A minibinder for a Cytophagales stress protein

On a stress protein from Cytophagales, a helical stretch bearing both charged and nonpolar side chains runs beside a patch of beta strands and a loop tryptophan. This is the surface our 81-residue minibinder covers. Every structure and outcome here is a computed prediction, with no affinity measurement behind it.

The target sequence: MSNPRRRFMPRMGATLVAAAAVADVNGQTTKRGKLIHHVFFWLANPNAQEDRAQLLEGLRSLGKIKTLRDFRIGIPAATEARDVIDSSYSFSLFTVFDDIAGHDAYQVDPVHTHFVDTYKHLWKKVTVYDVNDIG

The starting binder: MTLARELRASDDDHEMVLRLFRNGDAPDDERYTLEMTLRDRDGNTRRYAKQGPEDIIRAFFELLRRRSGGDLEQVEIIWHL

The binder's first helix lies along the target's helical stretch, from D104 to D117, and its fourth strand reaches target Q107. Its second helix and terminal residue meet target residues including H37, F41, W123 and V126. Each round makes a pair of changes to the baseline, the best design so far.

1. What do L63A and R67H do in the binder's first helix? L63 rests against target V108 and T113, and R67 forms a salt bridge with target D117. Predicted affinity is higher, and both changes enter the baseline. The binder shifts, leaving A63 without a lasting contact, while H67 hydrogen-bonds to target D117 and lies against it and K120. The compact histidine ring may fit here better than arginine, though either change could be responsible.

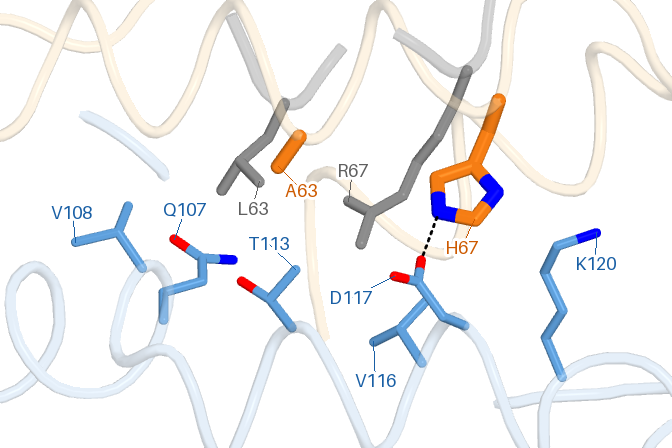
R67H and L63A near target V108, T113, D117 and K120, with old side chains gray, new ones orange and target residues blue. Only one of the repeated predictions is pictured each time, with dashes for its possible hydrogen bonds; the description keeps to bonds found in a majority of the models.

2. How does the binder respond to F60Y and Q74R? F60, in the first helix, sits against target Q107 and V108, while Q74, in the second, hydrogen-bonds to target W123. The variant ranks far worse and is dropped. It cannot be placed reliably on the target, so any cost of the added hydroxyl or positive charge is conjecture.

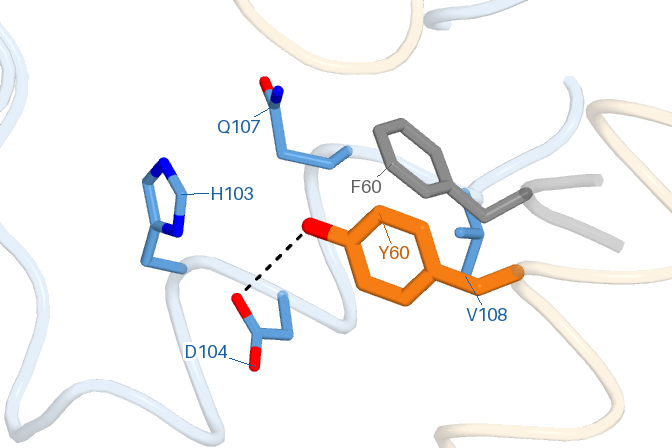
F60Y with target H103, D104, Q107 and V108.

3. What about Y48A with A59L? Y48, on the fourth strand, has no consistent target contact, and A59, in the first helix, touches target V108. The pair is predicted to be very harmful. No dependable binding mode emerges. Leucine may crowd a spot sized for alanine, or losing the tyrosine may unsettle the binder's own fold.

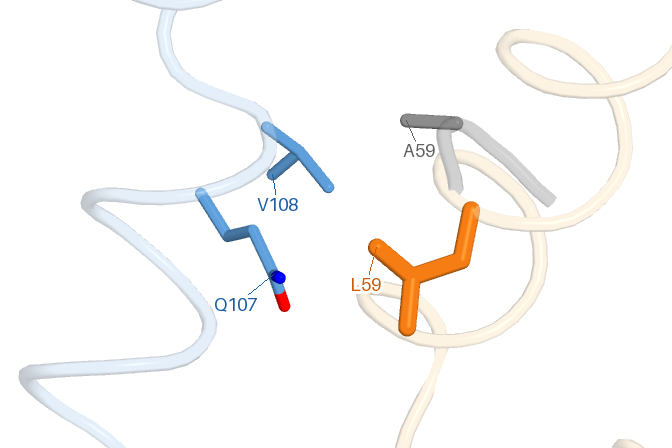
A59L laid onto the earlier pose, beside target Q107 and V108.

4. What follows from R66Y and I78V? In the baseline, first-helix R66 makes a salt bridge with target D117, and second-helix I78 leans on target V116. Predicted affinity is far lower, and the binder's position becomes uncertain. Tyrosine cannot supply arginine's charge and valine has less reach than isoleucine, so either could contribute.

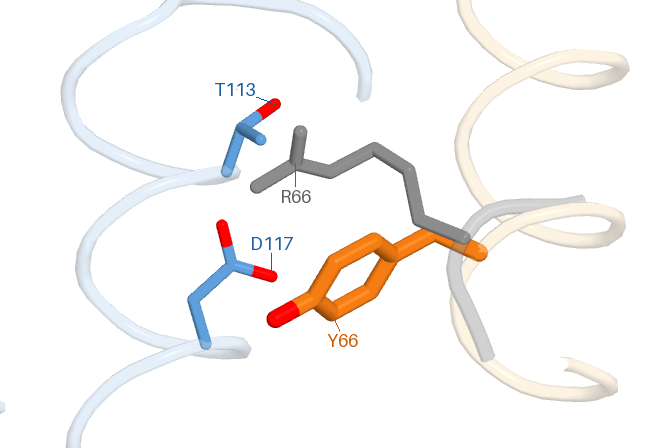
R66Y overlaid on the earlier pose, with target T113 and D117.

5. How do R47K and K50E play out on the fourth strand? R47 has no regular partner on the target, whereas K50 forms a salt bridge with target D104 and a hydrogen bond with Q107. This design ranks far worse. There is no trustworthy complex to inspect, but placing a negative glutamate near the target's aspartate seems a likelier cause than the conservative change at 47.

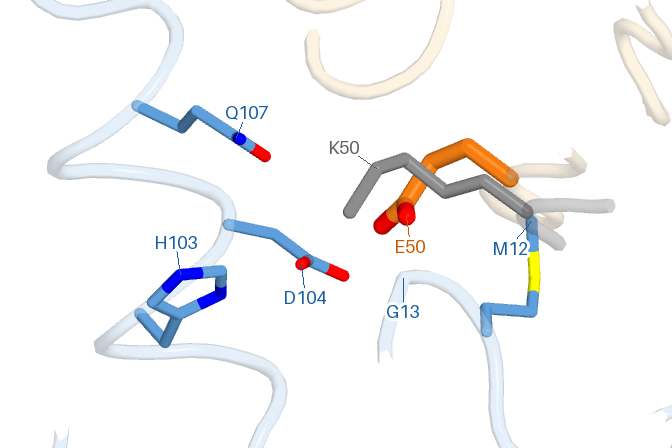
K50E laid onto the earlier pose, near target H103, D104 and Q107.

6. What happens with Q51I and Q74M? Q51, on the fourth strand, only grazes target D104, and Q74 hydrogen-bonds to target W123. The changes are predicted to be harmful, so the baseline stays. In a shifted pose, I51 makes no lasting contact and M74 lies against target K120 and W123. That nonpolar contact may not repay the lost hydrogen bond.

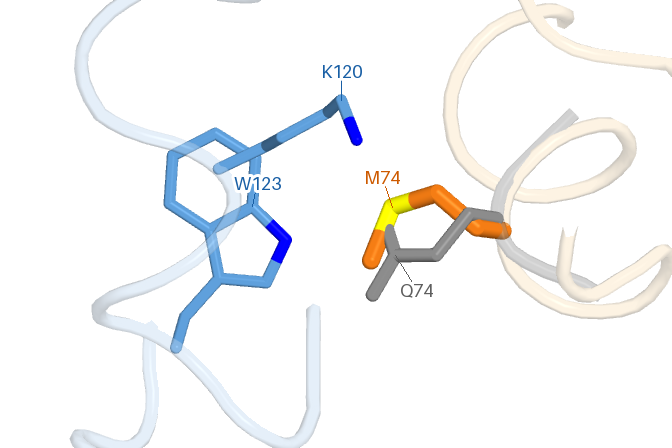
Q74M beside target K120 and W123.

7. Where do K50F and I78T take the design? K50 pairs with target D104 and Q107, and I78 contacts target V116. Predicted affinity is much lower, with no well-defined placement for the binder. Phenylalanine cannot make lysine's polar bonds, and threonine offers a hydroxyl to a nonpolar valine. Both are plausible costs.

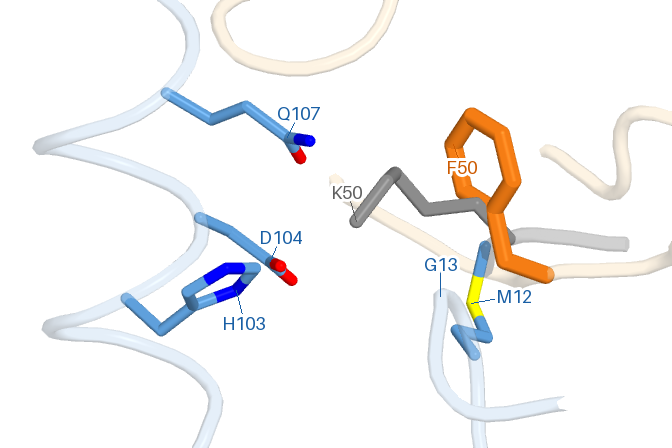
K50F superimposed on the earlier pose, with target H103, D104 and Q107.

8. What comes of K50L with L81Q? K50 has its bonds to target D104 and Q107. The binder's terminal L81 nestles against target F41, H112 and W123, with backbone hydrogen bonds to H37 and H112. The result ranks far worse, and its binding geometry is unresolved. Removing a paired charge and putting a polar amide among aromatic rings may each mismatch the surface.

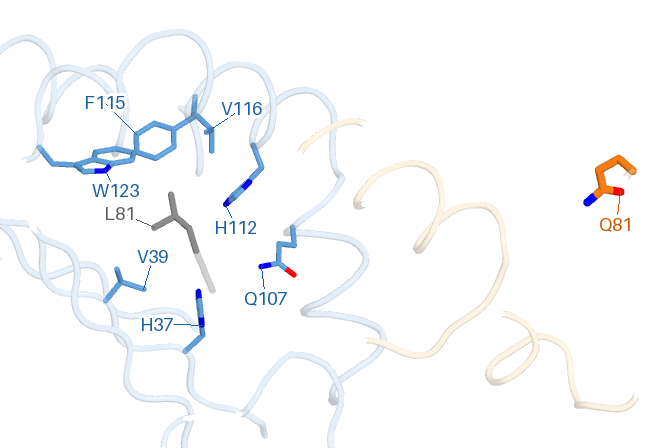
L81Q laid onto the earlier pose, among target H37, V39, H112 and W123.

9. How do E30R and F60L fare? E30 sits in a binder loop with no persistent target contact, and F60 meets target Q107 and V108. The pair is predicted to be helpful and joins the baseline. R30 likewise has no steady partner, while L60 keeps only the contact with target Q107. The contacts do not explain the gain, although leucine may be easier to accommodate than a rigid ring.

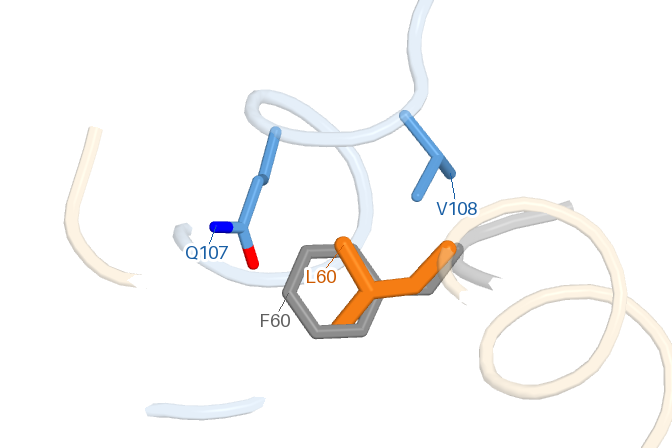
F60L next to target Q107 and V108.

10. What is the effect of A59G and R66A in the first helix? A59 touches target V108, and R66 pairs with target D117. Predicted affinity is far lower. The binder moves, G59 only brushes target V108, and the salt bridge disappears. Binder H67 also loses its hydrogen bond to target D117, and binder I77 its contact with target W123. Losing the charge pair while adding a helix-loosening glycine probably disturbs how the helix sits.

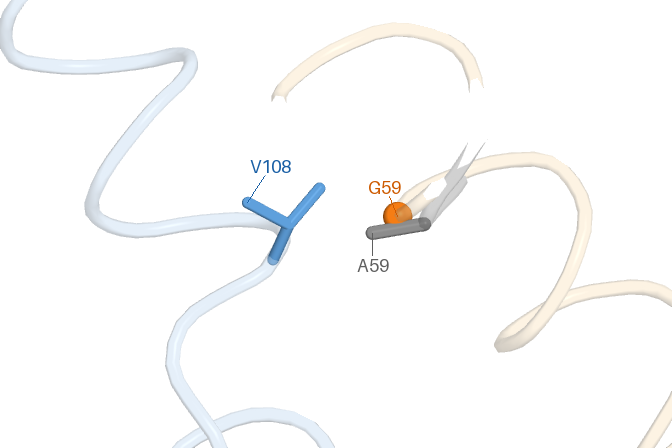
A59G beside target V108.

11. What do T33V and A63F bring? Neither T33, on the third strand, nor A63, in the first helix, contacts the target consistently. The design ranks better and becomes the baseline. V33 still has no partner, but F63 now lies against target T113 and V116, making it the likelier contributor. Binder I56 and L60 gain contact with target V108, the backbone bond of binder L81 switches from target H112 to H103, and binder I77 leaves target W123.

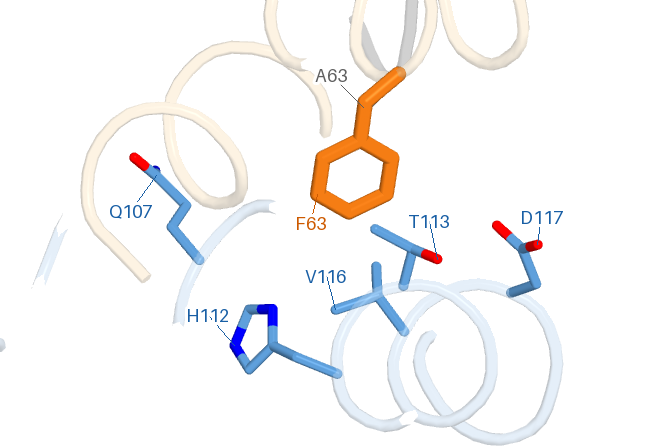
A63F with target H112, T113, V116 and D117.

12. How does the design take H67Y and L81V? H67 hydrogen-bonds to target D117 and touches K120, while L81 sits against target F41 and W123, with backbone bonds to H37 and H103. Together they are predicted to be very harmful, and no reliable complex results. Tyrosine may be too long for the histidine's place, or valine too short to reach the target's aromatic rings.

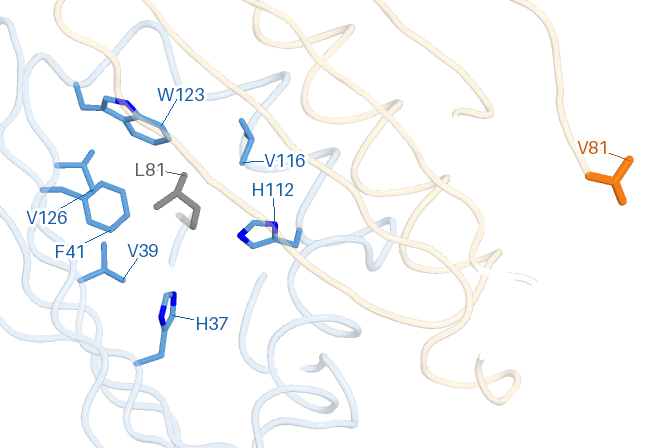
L81V overlaid on the earlier pose, near target H37, F41, H112 and W123.

13. What if H67R is combined with H80F? H67 engages target D117 and K120, and H80, in the second helix, skims target H37, H103, Q107 and V128. Predicted affinity is lower. R67 forms a salt bridge with target D117 but gives up K120, F80 skims the same residues as before, and binder L81 loses target F41. As in round 1, histidine's fit may be worth more than arginine's charge, though neither round isolates it.

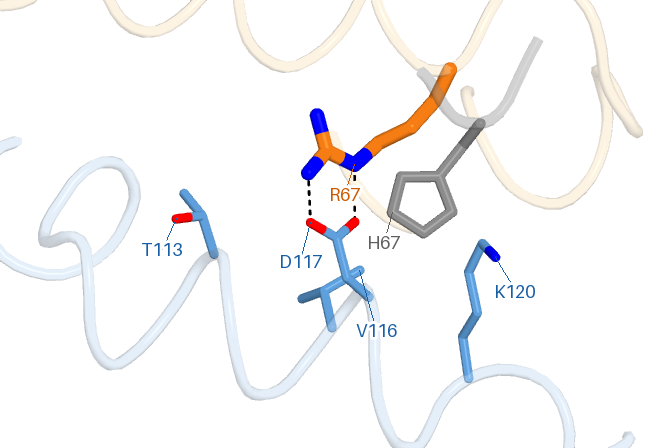
H67R near target T113, V116, D117 and K120.

14. What happens under L60F and F63I? L60 contacts target Q107 and V108, and F63 covers target T113 and V116. The variant ranks worse. F60 keeps leucine's partners, but the pose shifts and I63 meets target V108 instead. Among other rearrangements, binder I56 loses target V108 and binder H80 gains target V128. Losing the ring's contact with target T113 and V116 is a plausible cost, and round 9 also hints at a preference for leucine at 60.

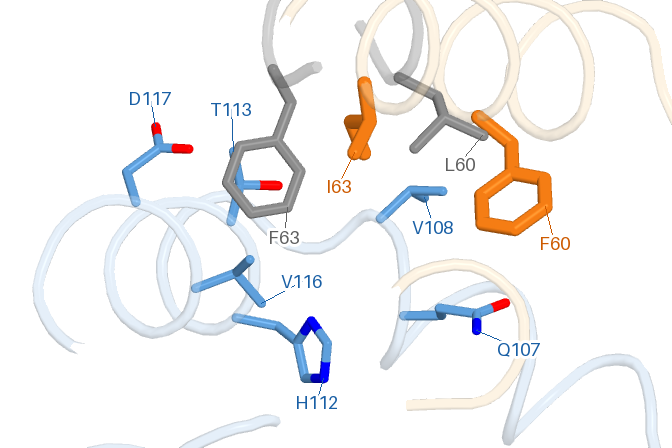
F63I and L60F with target Q107, V108, T113 and V116.

15. How do Q74K and I77S affect the second helix? Q74 hydrogen-bonds to target W123, and I77 rests on target V126. This pair is predicted to be harmful. K74 bonds to the target backbone at K120 and W123, while S77 hardly reaches target V126. The new bonds may not make up for the lost nonpolar contact.

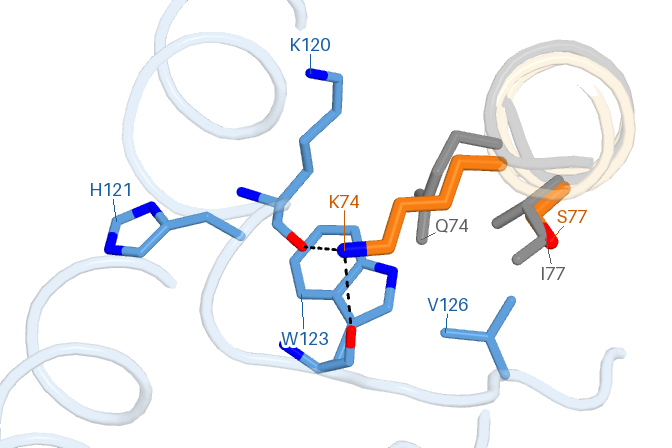
Q74K and I77S beside target K120, H121, W123 and V126.

16. What about F63Y and R66K? F63 lies on target T113 and V116, and R66 has its salt bridge to target D117. Predicted affinity is lower. K66 keeps the bridge, and Y63 touches target T113 and D117, hydrogen-bonding to the former's backbone and to the latter. But the binder shifts, its ring leaves target V116, and its H67 no longer rests against target D117. The hydroxyl may draw the ring away from a better nonpolar seat.

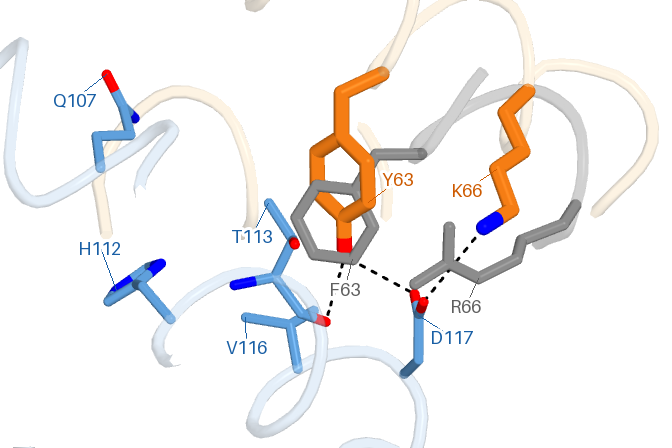
F63Y and R66K near target T113, V116 and D117.

17. Where do L60E and F63G lead? L60 touches target Q107 and V108, and F63 meets target T113 and V116. The design ranks worse and is set aside. In the altered pose, E60 sits near the negative target D104 and G63 has no stable contact. Binder K50 loses its salt bridge and binder I56 loses target V108, though binder H80 gains target V128. Charge repulsion and the missing ring probably both contribute.

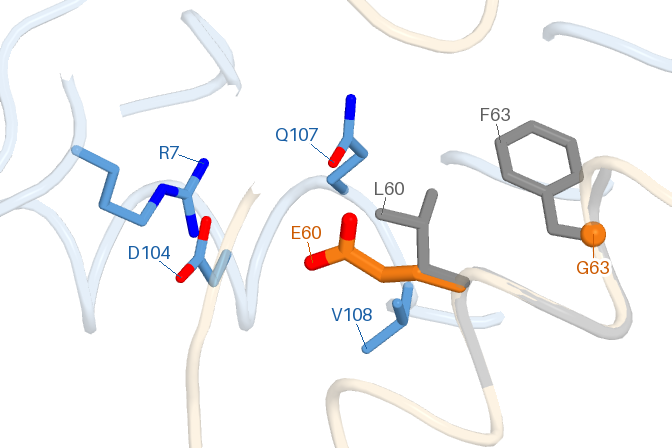
L60E and F63G near target R7, D104, Q107 and V108, with the old binder laid onto the new pose.

The best design comes from round 11 and carries E30R, T33V, F60L, L63F and R67H relative to the start. It ranks far better than the starting binder, and its interface is predicted with confidence.

Its sequence: MTLARELRASDDDHEMVLRLFRNGDAPDDRRYVLEMTLRDRDGNTRRYAKQGPEDIIRALFEFLRRHSGGDLEQVEIIWHL

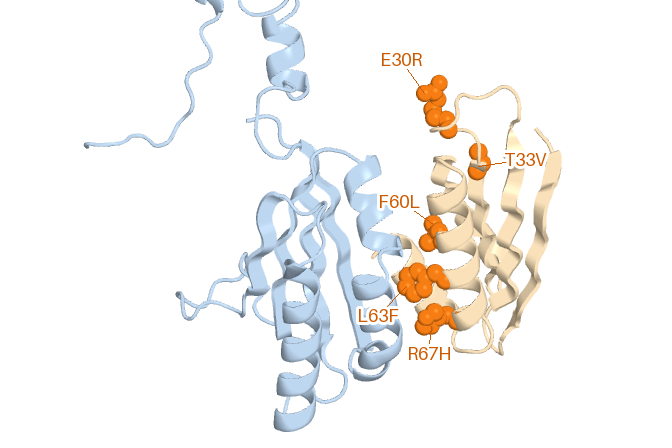
The whole final complex, with the target pale blue, the binder pale orange and side chains that differ from the start as orange spheres.

So what does this target want from a binder? The predictions favor a nonpolar face on the first helix: I56 against target D104, A105 and V108, a small A59 against target V108, L60 against target Q107 and V108, and a phenylalanine at 63 over target T113 and V116. Positive charges flank that face, with binder K50 pairing with target D104 and binder R66 with target D117. A histidine at binder position 67 meets target D117 and K120.

Toward the binder's end, the predictions favor a glutamine at 74 to hydrogen-bond with target W123, isoleucines at 77 and 78 for target V126 and V116, and a leucine at 81 against target F41 and W123. Backbone hydrogen bonds link binder I78 and W79 to target Q107, and binder L81 to target H37 and H103.

The changes to avoid, by these predictions, are removing the positive charge at binder position 50 or 66, placing an acid near target D104, shortening 77, 78 or 81 or making them polar, replacing A59 with leucine or glycine, and putting tyrosine at 60, 63 or 67. Because the changes all come in pairs, each single-position preference remains an inference.